Engineer: An arginine stands amid hydrophobic side chains on one helix of our target, a DUF4258 domain-containing protein from a Deltaproteobacteria bacterium.

The target sequence is: MPNEKTPAKMMLGFVVRQCAVALGHRPSPAELAEWANNQREGRRRYCLFGRAITVDEARVILRHPGRPVTVRSAGPYPLYSLA

The starting minibinder, 75 residues long, is: SLANLGGFSLEEWLEDAEQFVKIYKESKNPENRRHAISVIKGPKLFRIFYEVAKEMGKTKVVEALEEIRGAPLNQ

Backbone model:
Amino acid sequence: MPNEKTPAKMMLGFVVRQCAVALGHRPSPAELAEWANNQREGRRRYCLFGRAITVDEARVILRHPGRPVTVRSAGPYPLYSLA
Amino acid sequence: SLANLGGFSLEEWLEDAEQFVKIYKESKNPENRRHAISVIKGPKLFRIFYEVAKEMGKTKVVEALEEIRGAPLNQ
Repeated sequence: MPNEKTPAKMMLGFVVRQCAVALGHRPSPAELAEWANNQREGRRRYCLFGRAITVDEARVILRHPGRPVTVRSAGPYPLYSLA
Repeated sequence: SLANLGGFSLEEWLEDAEQFVKIYKESKNPENRRHAISVIKGPKLFRIFYEVAKEMGKTKVVEALEEIRGAPLNQ
């Protein structure tokens, strides 16, 4: 029988730092949005937040690193829900 | 490697590590504890957390990270 993982929460600042490791430097709002909107799993592309985020939304994320975000998948293909 | 910190300080990364250690040890929500284990078992993040904690002399955090690395995901 299939098991469903229950969503958990994490800090948005941690999401930013994961992006920074991928890029090799602290992201700008545009870089964060592009990274979040162009995730890959094999040949499949997906948006980290389940939809494309705008540069303005990325700016808000960067300014509020303590804000929680819901984790919808913790496996190799993480997805997050903005509150 | 400390060279792969993405432009963030040791202190910022240590704060993340400490948060996940605290969640593992103290959260009453098993889903949150399971998430902390999953994050720490990630090979890139474990290496960053472990090396940062060692560099900063945070012996208790190092010990906790080693414990969490061995914990089953489905507890």

How do they meet?

Analyst: That arginine is target R17, and binder F8, W13 and D16 gather around it. Binder F20, V39 and L45 lie against target F14. All structures here are predictions, and every outcome rests on scoring their interfaces, with nothing measured. Each mutant is compared with the template, the best design so far.

Engineer: In the binder's first helix, Q19 only grazes target M11. What does Q19V do?

Analyst: It ranks far lower, with no reliable placement on the target. Valine's branched side chain may suit the helix poorly, since so light a contact hardly explains the drop.

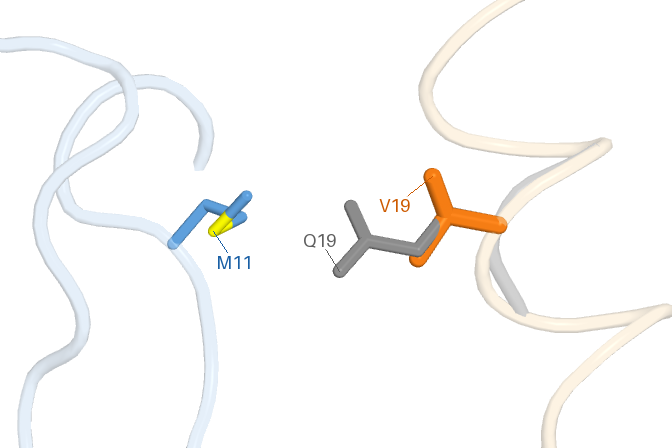
Q19V near target M11, overlaid on the earlier pose, with the old side chain gray, the new one orange and target residues blue. Throughout, dashed lines are the polar contacts of just the one model drawn; the text goes by what most predictions agree on, which may be fewer bonds.

Engineer: Binder E12, on the same helix, brushes target R17 and R26. How does E12W fare?

Analyst: It underperforms badly in silico, and its docking is uncertain. A bulky neutral ring probably suits those two arginines less than an acid does.

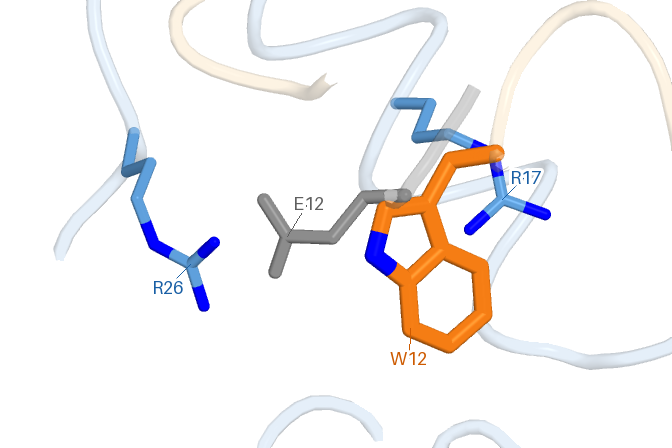
E12W beside target R17 and R26.

Engineer: What about I23M? That first-helix isoleucine has no consistent contact with the target.

Analyst: The mutant ranks higher and becomes the template. M23 rests against target A8, and binder N29 gains contact with target K5. Methionine's longer, flexible chain may reach a surface that isoleucine cannot.

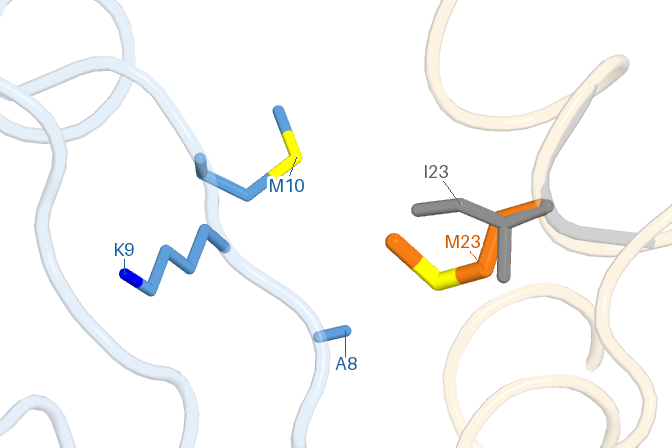
I23M with target A8, K9 and M10, the old binder overlaid on the new pose.

Engineer: Binder F8 sits in a loop, nestled among target V16, R17, A20 and R26. What happens with F8L?

Analyst: It ranks far below the template, and no dependable pose emerges. Leucine is still hydrophobic, so the site seems to need the ring's size or flat shape.

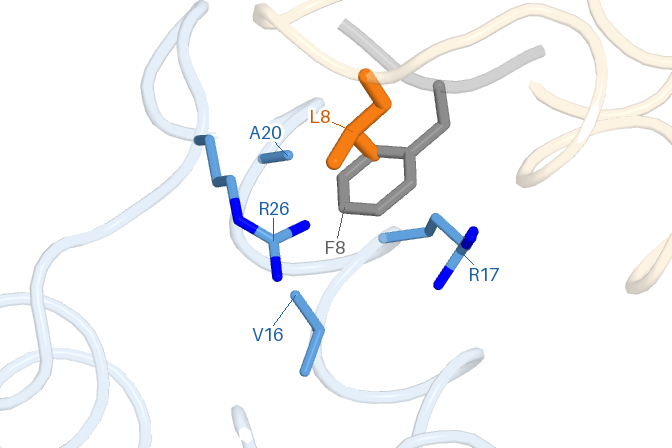
F8L among target V16, R17, A20 and R26.

Engineer: And F8E, putting an acid where the ring meets those arginines?

Analyst: That underperforms heavily in silico, leaving the binder's position unresolved. Charge attraction apparently cannot replace packing against target V16, A20 and the arginines' hydrocarbon stems.

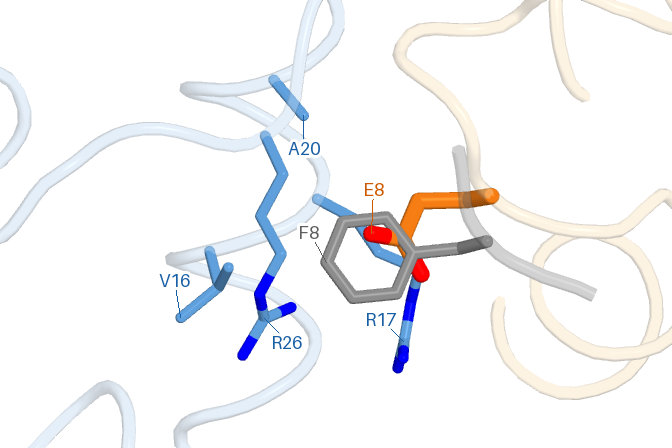
F8E with target V16, R17, A20 and R26.

Engineer: In the binder's third helix, I48 leans on target V21. How does I48T compare?

Analyst: It ranks much lower. T48 makes no lasting contact, binder N29 loses target K5, and binder F49 loses target F14. The smaller, more polar threonine likely loosens this hydrophobic patch.

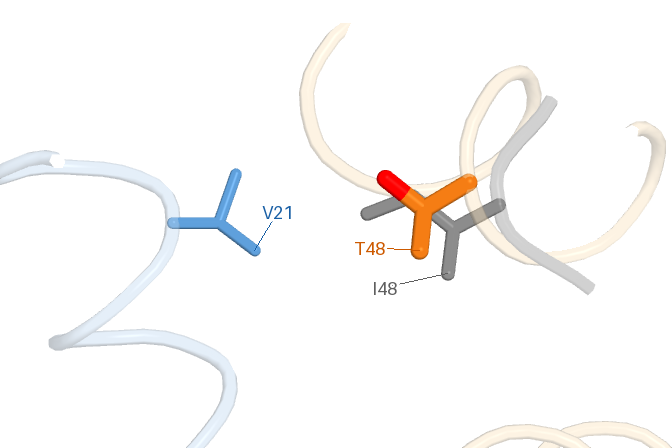
I48T near target V21.

Engineer: Binder W13, in the first helix, covers target R17 and V21. What comes of W13E?

Analyst: It falls far lower in the ranking, without a trustworthy complex. Tryptophan can shelter both an arginine stem and a valine, which glutamate presumably cannot.

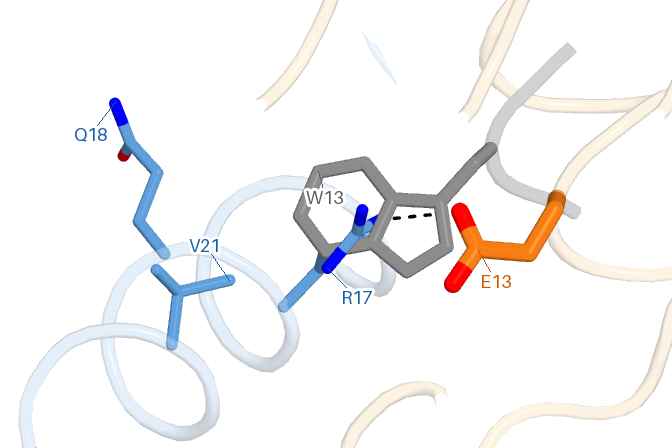
W13E beside target R17, Q18 and V21.

Engineer: In the current template, binder E12 lies against target R17. What does E12M give?

Analyst: The mutant underperforms in silico. M12 still touches R17, but binder F8 loses target V16. Both mutations at this position remove a negative charge near arginines, a plausible shared cost, and tryptophan's bulk may add to it.

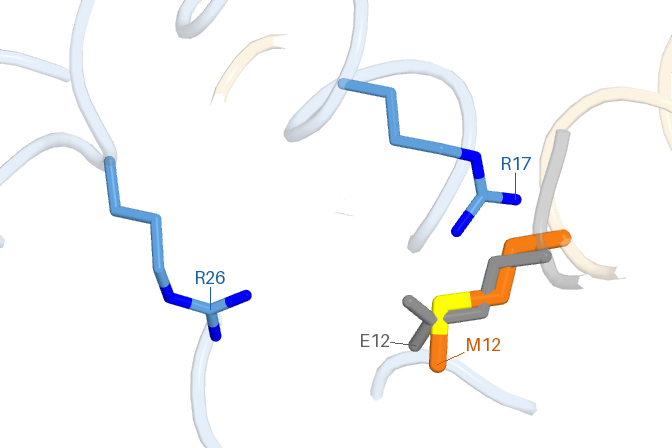
E12M with target R17 and R26.

Engineer: Binder Q19 now hydrogen-bonds to the backbone of target K9 and touches target M10. How about Q19M?

Analyst: It ranks lower. The M10 contact survives, but the hydrogen bond goes. Glutamine's amide, which methionine and valine both lack, seems useful beside this target strand.

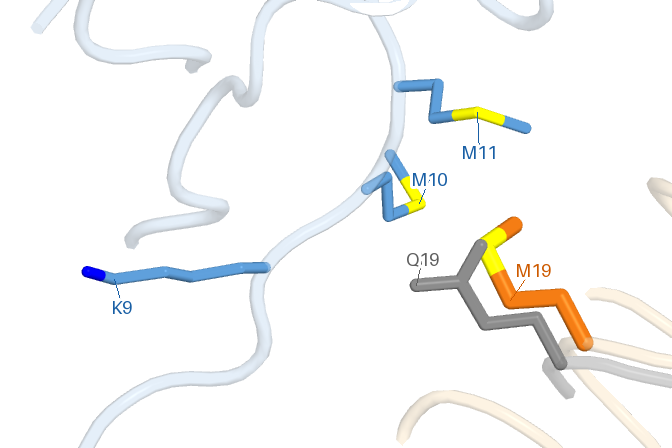
Q19M alongside target K9, M10 and M11.

Engineer: Binder D16, in the first helix, touches target F14 and forms a salt bridge with R17. Where does D16F land?

Analyst: Far lower than the template, with no convincing arrangement of the pair. Phenylalanine cannot form the salt bridge, and its ring may crowd the site.

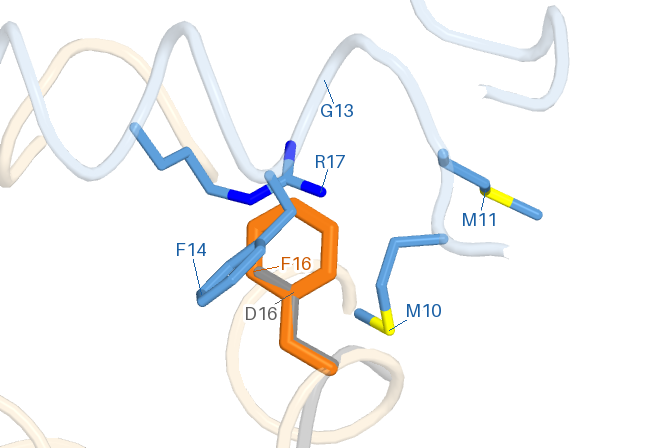
D16F overlaid on the earlier pose, with target M10, M11, G13, F14 and R17.

Engineer: Binder M23 rests on target A8. What does M23W change?

Analyst: It underperforms the template in silico. W23 contacts target K9 and M10 and hydrogen-bonds to the K9 backbone, while binder Q19 gains target M11. Binder E12 trades its packing on target R17 for a backbone hydrogen bond to it and a salt bridge with target R26. However, binder F8 loses target V16 and binder D16 loses target F14, so the large ring may gain local contacts at the expense of central ones.

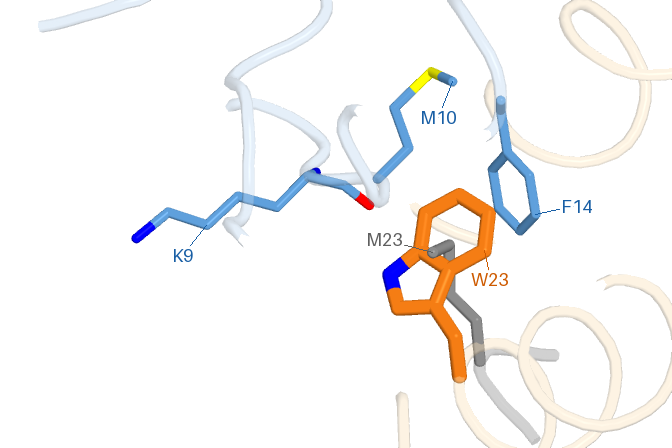
M23W with target K9, M10 and F14, the old binder overlaid on the new pose.

Engineer: K28, in a binder loop, just skims target E4. How does K28F do?

Analyst: It ranks lower. F28 finds no stable partner, and the binder shifts. Binder N4 reaches target V21 and E12 rearranges as in M23W, while F8 loses target V16 and Q19 loses its bond to target K9. A hydrophobic ring probably offers little beside an acidic loop residue.

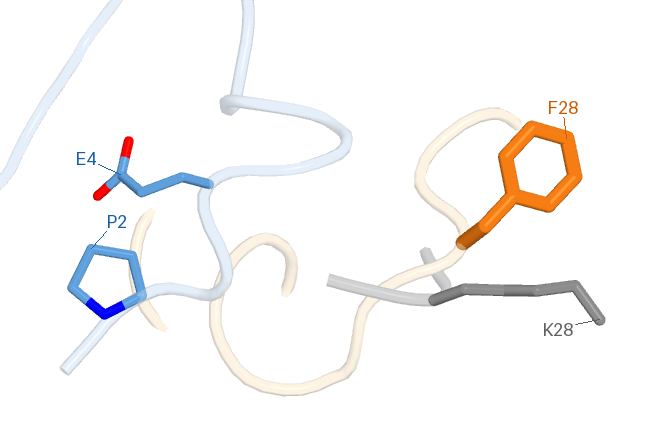
K28F near target P2 and E4.

Engineer: Back at the binder ring between target V16, R17, A20 and R26, what does F8P do?

Analyst: It underperforms by a wide margin in silico and cannot be placed reliably. Proline lacks the aromatic face and may also constrain the loop awkwardly.

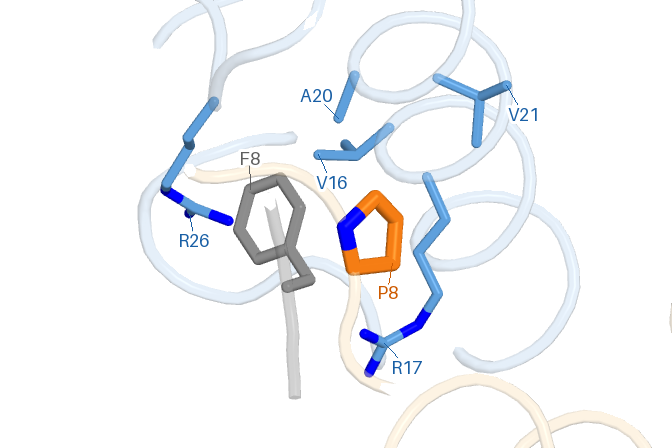
F8P among target V16, R17, A20, V21 and R26.

Engineer: Binder K44, in the third helix, scarcely reaches target V21. And K44R?

Analyst: It ranks about level, so the template keeps lysine. R44 lies more fully against V21, but that contact appears to add little.

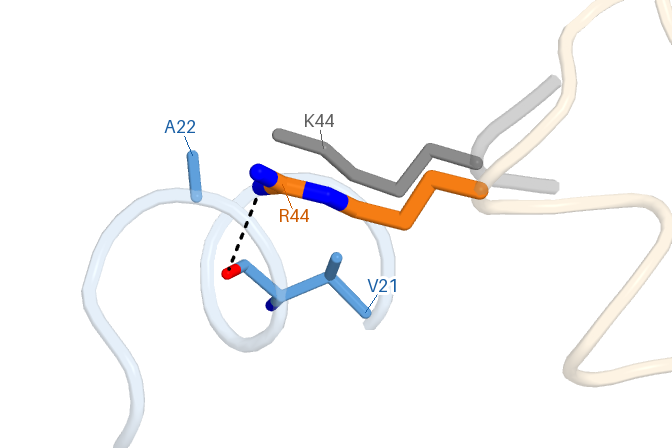
K44R beside target V21 and A22.

Engineer: What about D16V, replacing the aspartate that meets target F14 and R17?

Analyst: The mutant ranks far lower, and its pose is uncertain. Valine is much smaller than phenylalanine, which points to the lost salt bridge as a cost beyond any crowding.

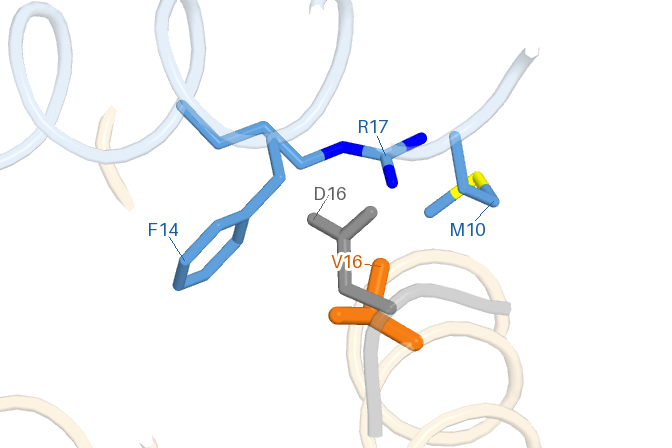
D16V with target M10, F14 and R17.

Engineer: F8Q puts a neutral amide where the ring contacts target V16, R17, A20 and R26. What is the result?

Analyst: It underperforms severely in silico, with no credible docking. Leucine, glutamate, proline and glutamine all fall well short, suggesting that this site favors a broad aromatic surface.

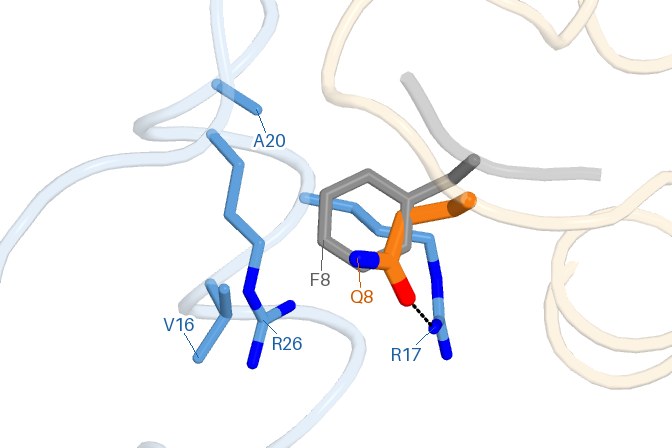
F8Q surrounded by target V16, R17, A20 and R26.

Engineer: How does K28N fare, given that lysine's faint contact with target E4?

Analyst: It roughly ties with the template and is not carried forward. N28 settles against E4 and binder D16 gains target M10, but binder N29 loses its packing and hydrogen bond with E4. The gains and losses may cancel.

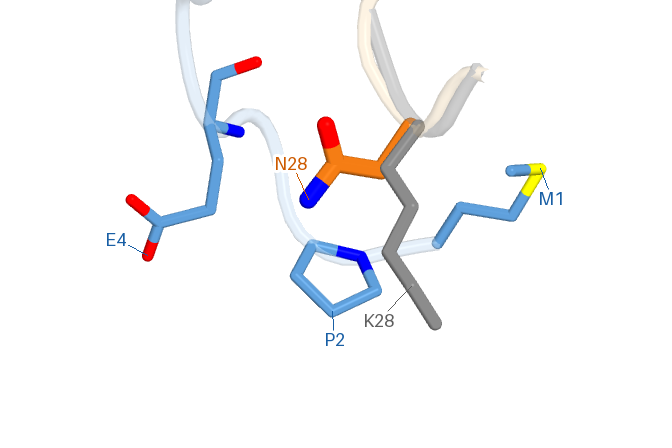
K28N near target M1, P2 and E4.

Engineer: D16E keeps the charge of the aspartate that touches target F14 and pairs with R17. How does it rank?

Analyst: Far lower. E16 retains the salt bridge and lies along R17, but it leaves F14 and the binder shifts. Binder E12 rearranges as before and H35 gains target M10, while F8 loses target V16 and Q19 loses its bond to target K9. Taken together, the mutations here suggest that both the charge and the short reach of aspartate matter.

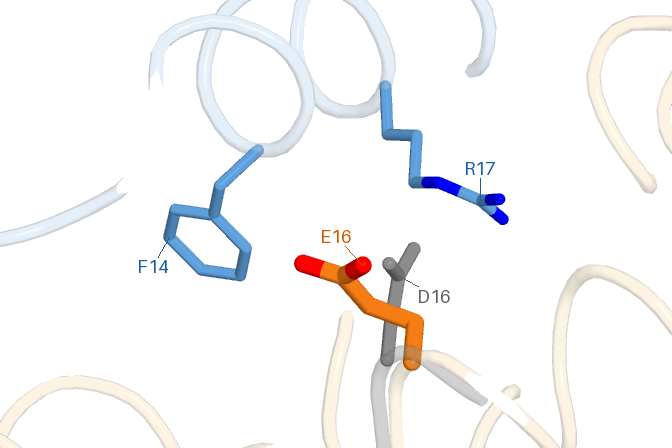
D16E with target F14 and R17, the old binder overlaid on the new pose.

Engineer: G6, in the binder's opening loop, shares a backbone-to-backbone hydrogen bond with target R26. What does G6L do?

Analyst: It strongly outperforms the template in silico and takes its place. L6 gives up that bond and nestles against target A20, V21 and G24. Binder E12 gains a salt bridge with target R17, and binder K28 and N29 reach target N3 and T6, respectively. Meanwhile, N29 loses its hydrogen bond to target E4, and binder I48 and F49 release target V21 and F14. Leucine probably helps by covering a hydrophobic patch at the end of the target helix, which glycine has no side chain to reach.

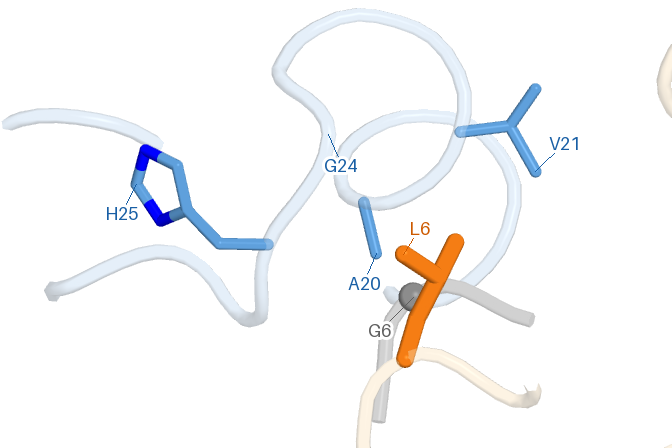
G6L beside target A20, V21, G24 and H25.

Engineer: Which design is best overall?

Analyst: The one carrying I23M and G6L. It ranks far higher than the start, and its interface is predicted with confidence.

Its sequence is: SLANLLGFSLEEWLEDAEQFVKMYKESKNPENRRHAISVIKGPKLFRIFYEVAKEMGKTKVVEALEEIRGAPLNQ

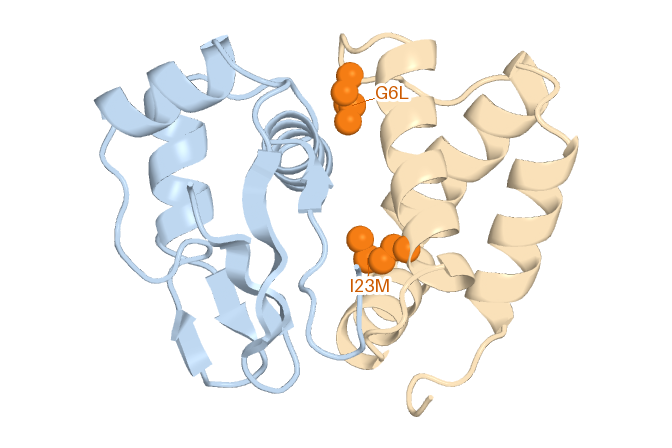
The final complex, with the target pale blue, the binder pale orange and the side chains changed by G6L and I23M as orange spheres.

Engineer: So what does this target want from a binder?

Analyst: The predictions favor hydrophobic cover along the target helix, with well-placed acids beside R17. On the binder, that means leucine at position 6 over target A20 and V21, aromatic F8 and W13 around R17, a short aspartate at 16 and glutamate at 12. Binder F20 and L45 cover target F14, though no mutant tests them. Isoleucine is favored over threonine at 48, at least before G6L displaces its contact.

Along the target's early loop and strand, the predictions favor glutamine at binder position 19 and flexible methionine at 23. Asparagine at 28 and arginine at 44 make little difference. They disfavor removing the rings at 8 and 13, neutralizing the acids at 12 and 16, lengthening D16, and placing large rings at 12, 16, 23 or 28. An added contact or a conserved charge does not ensure better predicted binding, especially when the central packing is disturbed.